Engineer: The target is an actinomycete Mut7-C RNAse domain-containing protein: MTSSEPCFIADRMLGRLARYLRLMGYDVSYPPSTSDAHLIAMARAEGRVLLTRDHGISLREGPRAGAPVVIEIRSSQILHQLRQLVQEGWVTRFLEPRCPVCNARLKAMEEWEARHLLPPYTLATQESFNFCRSCNCVLWEGSHWKDFRARIAHALNPR

The starting minibinder is: QPGIKYVLIYEPNGNDKEEELYEETQKVVNSPFDEEKFLKALEILKKEGLSELYPKLLDMYEFKKRIYEEEQAQ

How does it sit?

Analyst: Binder residues 5 to 9 form a strand that pairs with the target's backbone from N136 to G142. The following loop meets target Y20, H144 and F148, the first helix approaches target R16, and the third lies along target L117 to T122. Nothing here is measured in a lab; structures and outcomes alike are computed. Each candidate is compared with the template, the best design so far.

Engineer: What do the mutations E11F and N13D do?

Analyst: The candidate ranks better and becomes the template. Residue 11 trades polar bonds with target R16 and Y20 for contact with L79 and R151, staying against H144 and F148. A ring plausibly suits this largely hydrophobic patch, though D13, which only grazes target R151, may contribute.

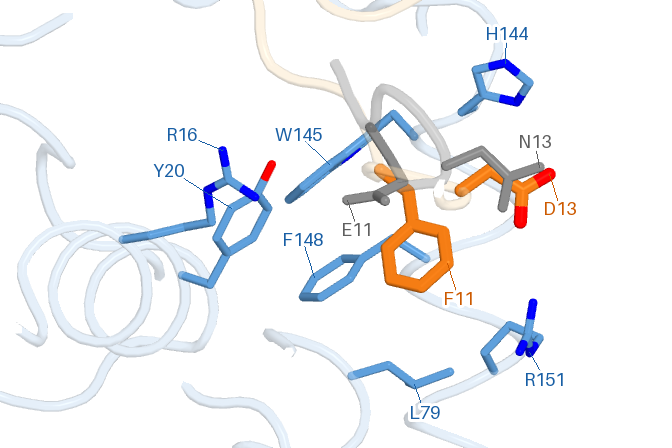
E11F and N13D near target L79, F148 and R151, with old side chains gray, new ones orange and target residues blue. In every panel, a dashed line is a polar contact in that particular model; the text counts only contacts that most of the models share.

Engineer: And V7Y with G14D?

Analyst: Binding is predicted to be weaker. Y7 keeps its strand pairing and exchanges target C137 for P100, while D14 meets target Q77. Binder F11 loses target L79, but either mutation could be responsible.

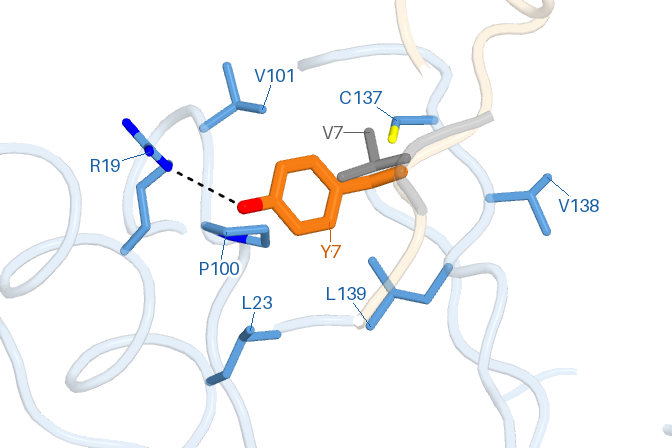
V7Y beside target P100, V101 and L139.

Engineer: What about F11L, E19K and Y22H?

Analyst: They rank far worse, with no reliable placement of the binder. The ring at 11 goes, as does Y22's hydrogen bond to target S143, and a positive charge replaces the salt-bridge partner of target R16. Any of these could matter.

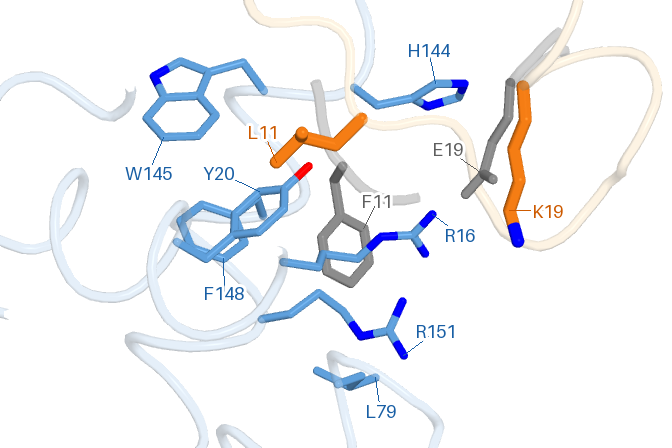
F11L and E19K, overlaid on the earlier pose, near target R16, L79 and F148.

Engineer: G14D alone?

Analyst: It is expected to reduce affinity. Aspartate gains a salt bridge to target R16, where glycine had no lasting contact, but binder F11 loses target L79 and H144. Perhaps the loop needs glycine's flexibility.

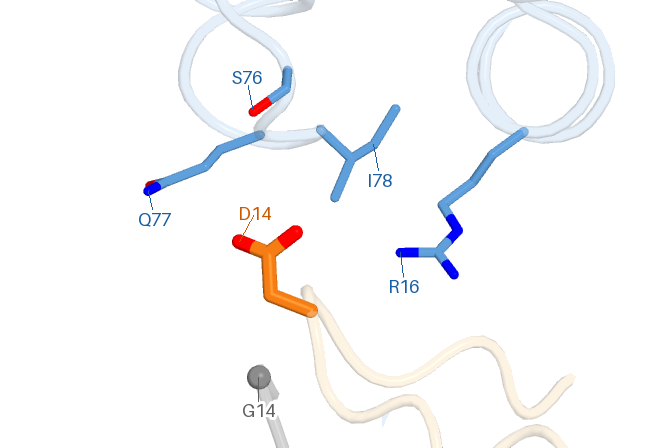
G14D near target R16 and Q77.

Engineer: How does L8F fare?

Analyst: Far worse in the ranking. Phenylalanine keeps leucine's contact with target W140 and adds G142, yet binder I4 and F11 lose partners. The extra bulk may unsettle the strand.

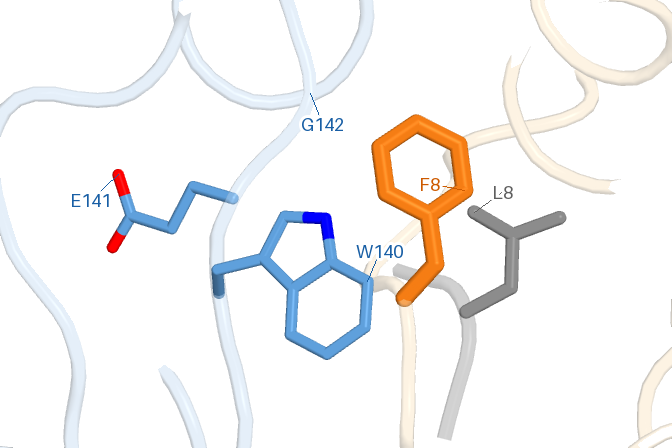
L8F beside target W140 and G142.

Engineer: Take I4N, P12M and K56T together.

Analyst: That candidate ranks worse. N4 hydrogen-bonds to target N136 but abandons L117 and F131, and M12 swaps target I78 for a backbone bond to Y20. T56 loses lysine's bonds to target T125 and E141 and only brushes W140. Lost packing is a possible cause.

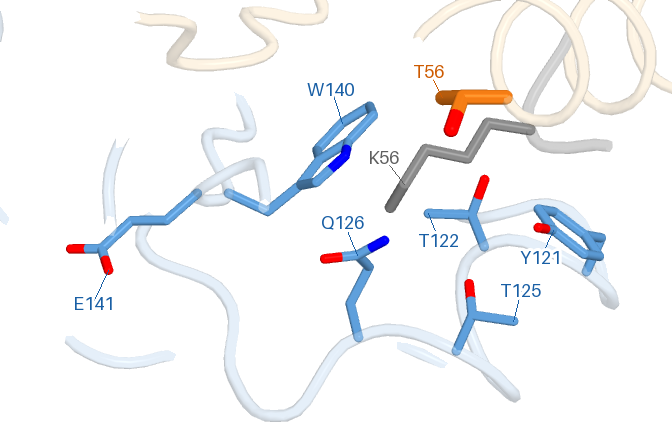
K56T near target Y121, T125 and W140.

Engineer: And K56Y?

Analyst: It is predicted to bind more tightly and becomes the template. Tyrosine gives up lysine's hydrogen bonds but stays against target W140, which binder I9 now also touches. Aromatic packing on that tryptophan seems worth more than the polar bonds.

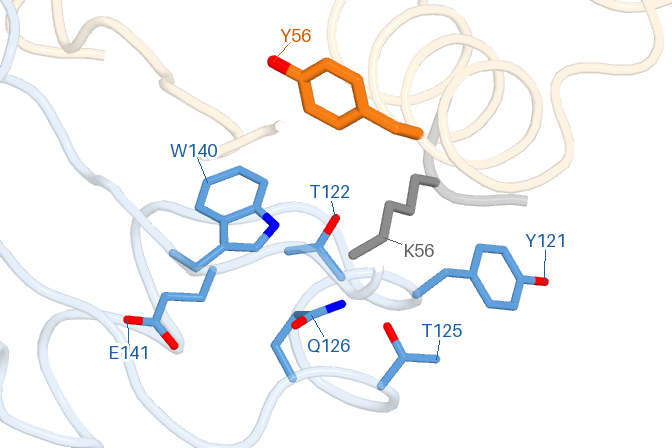
K56Y near target W140 and E141.

Engineer: What happens with I4R, P12L and E52G?

Analyst: Affinity is expected to fall. R4 loses target F131 while bonding to N136, and L12 adds a backbone bond to target Y20. Glycine removes E52's hydrogen bonds to target S143 and H144, a plausible but untested cause.

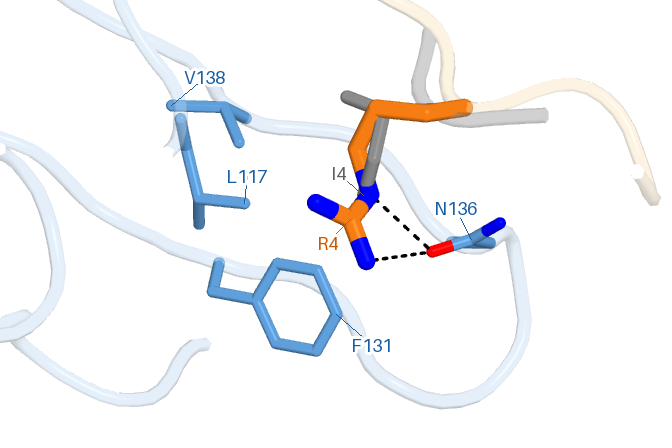
I4R near target L117, F131 and N136.

Engineer: E19W with E52T?

Analyst: This pair ranks worse. W19 rests against target R16 and Y20 but cannot form glutamate's salt bridges to target R16 and R19. The shorter T52 bonds only to target S143. Either loss could explain it.

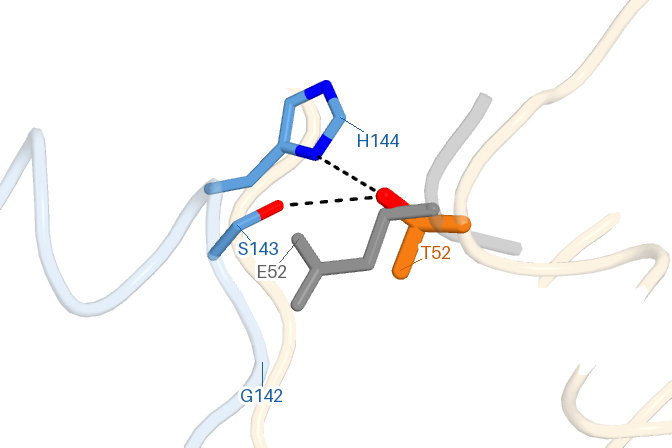
E52T beside target S143 and H144.

Engineer: Consider I9P, D16Y and M60Y.

Analyst: Predicted binding is far weaker. Proline lacks a backbone NH, and residue 9 loses its pairing with target W140 and G142, along with contact to L23, L139 and W145. That is the likeliest cause, though Y60 also loses target W140 and Y16 finds no stable partner.

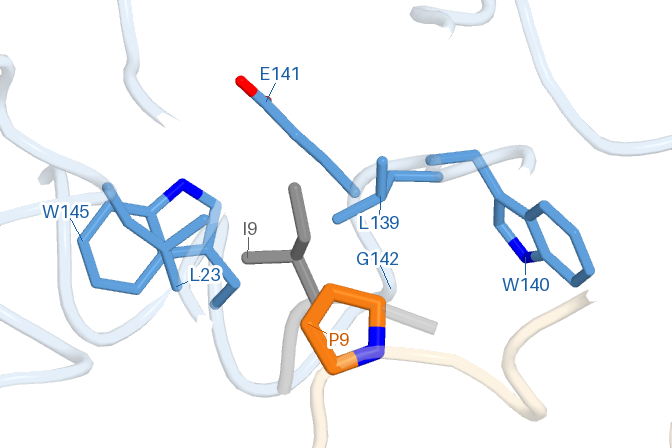
I9P near target L139, W140 and W145.

Engineer: What of P2S, K5Y and V7N?

Analyst: The ranking is about the same, so the template stays. Residue 2 had little contact to lose. Y5 and N7 keep their backbone bonds to the target strand, which apparently matter more than residue 7's lost contact with target C137.

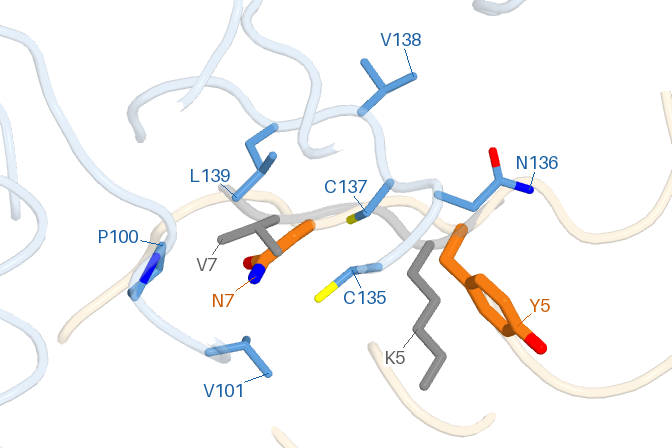
V7N and K5Y along target N136 to L139.

Engineer: Y10H?

Analyst: Expected affinity hardly changes. Histidine, like tyrosine, lies against target H144 and keeps the backbone bond to target Y20, so either ring seems adequate.

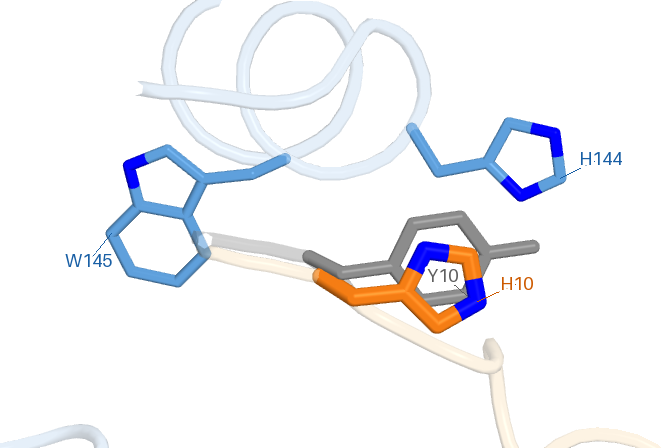
Y10H near target H144 and W145.

Engineer: V7F?

Analyst: It ranks level with the template. The ring leaves target C137 for P100 and V101, with strand pairing intact, but this brings no evident gain.

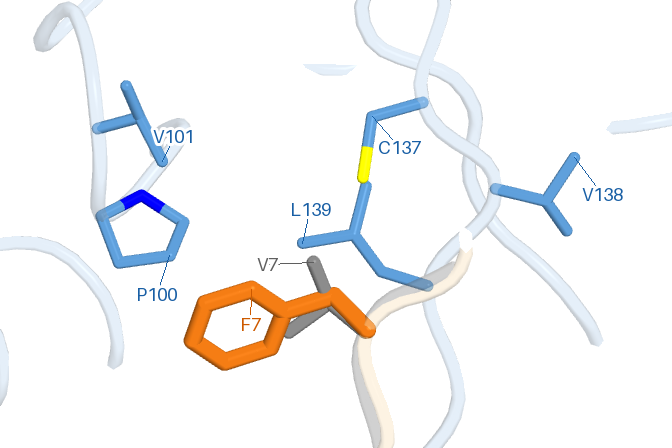
V7F beside target P100, V101 and L139.

Engineer: How about V7Y, Y22F and P55R?

Analyst: They are expected to enhance affinity, and this becomes the template. Y7 reaches target P100 and V101, R55 meets target Y121 where proline had no partner, and F22 stays off the interface. Binder E19 also gains a bond to target Y20. Arginine sits well against aromatic rings, but the credit cannot be divided.

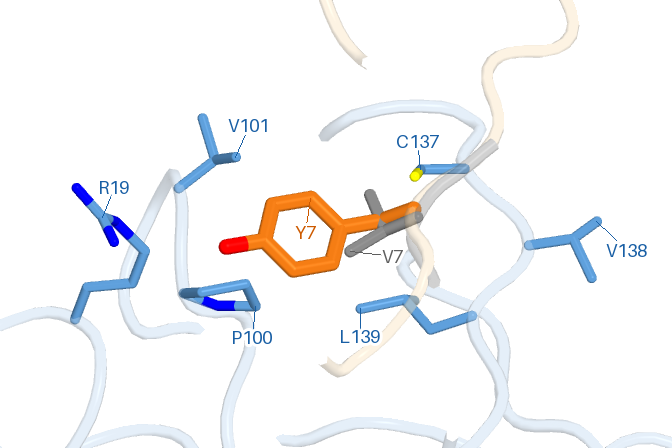
V7Y near target R19, P100 and V101.

Engineer: E19Q with Y56I?

Analyst: The candidate ranks far worse. Neutral Q19 loses target R16, R19 and Y20, I56 scarcely reaches target W140, and binder F11 slips off target I78 and F148. Both the charge and the ring may matter.

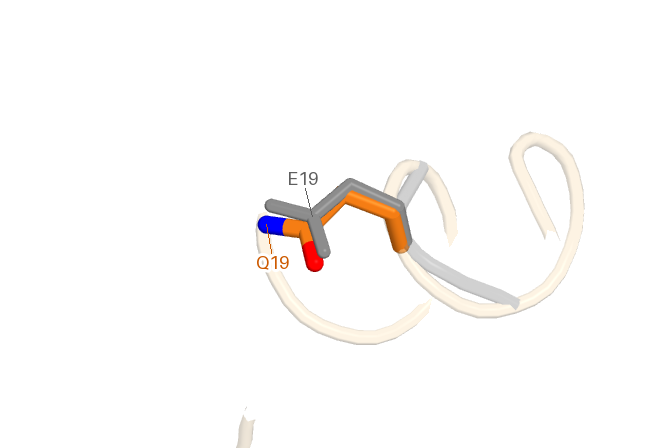
E19Q, with the old binder overlaid on the new pose and no target residue near enough to draw.

Engineer: K5Y by itself?

Analyst: Predicted binding is essentially unchanged. Tyrosine keeps lysine's backbone bonds to target N136 and V138 and its contact with C137.

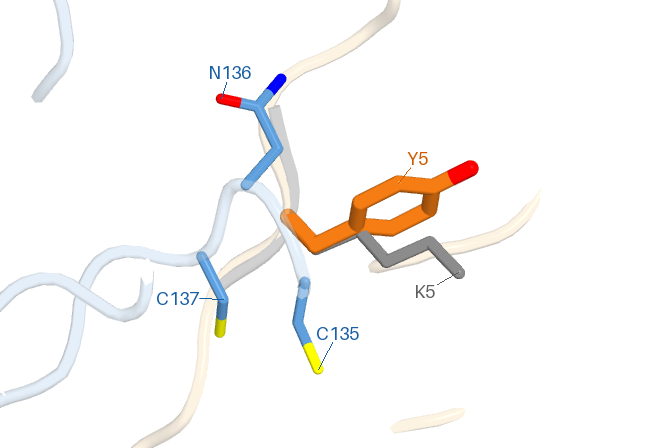
K5Y beside target N136 and C137.

Engineer: E20D and E23L?

Analyst: They rank about the same. Binder residue 20 has no persistent contact either way. Leucine drops E23's salt bridge to target R19, which therefore looks dispensable.

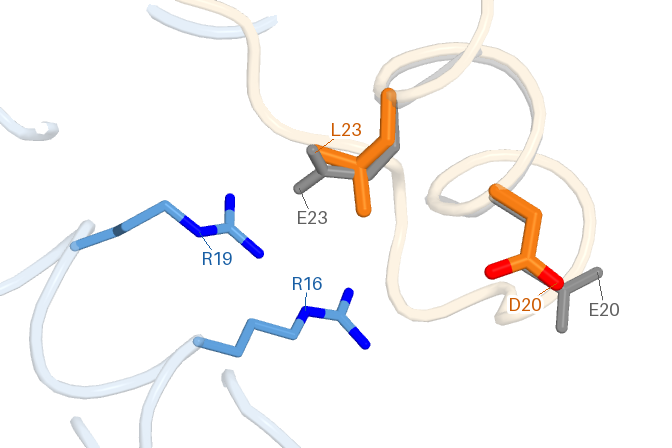
E23L and E20D near target R16 and R19.

Engineer: And K5E?

Analyst: The ranking holds steady. Reversing the charge preserves the same contacts with target N136, C137 and V138, suggesting that this position works mainly through its backbone.

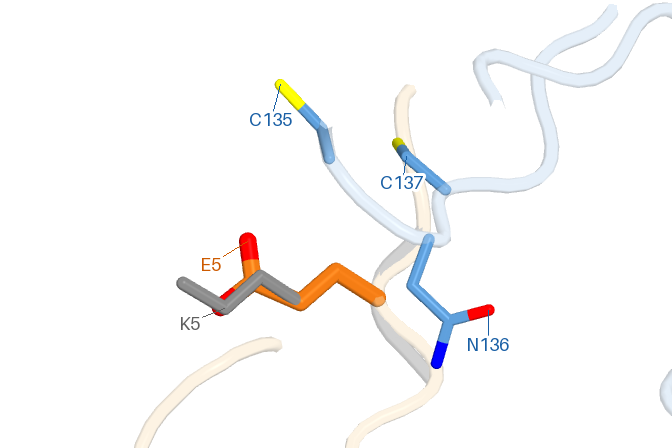
K5E beside target C135, N136 and C137.

Engineer: Which design comes out best?

Analyst: The one carrying V7Y, E11F, N13D, Y22F, P55R and K56Y. It ranks far better than the start, with a confidently predicted interface: QPGIKYYLIYFPDGNDKEEELFEETQKVVNSPFDEEKFLKALEILKKEGLSELYRYLLDMYEFKKRIYEEEQAQ

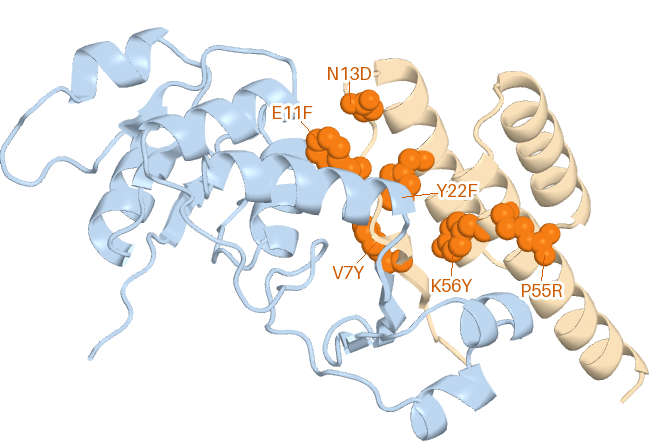
The final complex, with the target pale blue, the binder pale orange and changed side chains as orange spheres.

Engineer: What does this target want from a binder?

Analyst: The predictions favor an unbroken strand paired with target N136 to G142, with leucine at binder position 8 and isoleucine at 9. Positions 5 and 7 tolerate varied side chains. They also favor aromatics at 11, in the hydrophobic patch around target L79 and F148, and at 56, against target W140. Binder M60 and F63 cover target P119, though F63 is untested.

Glutamates appear useful at 19, facing target R16 and R19, and at 52, bonding to target S143 and H144, although neither is changed alone. The predictions argue against phenylalanine at 8 and aspartate in place of G14. On evidence from combined mutations only, they also disfavor proline in the strand, polar residues at 4, and threonine or isoleucine at 56.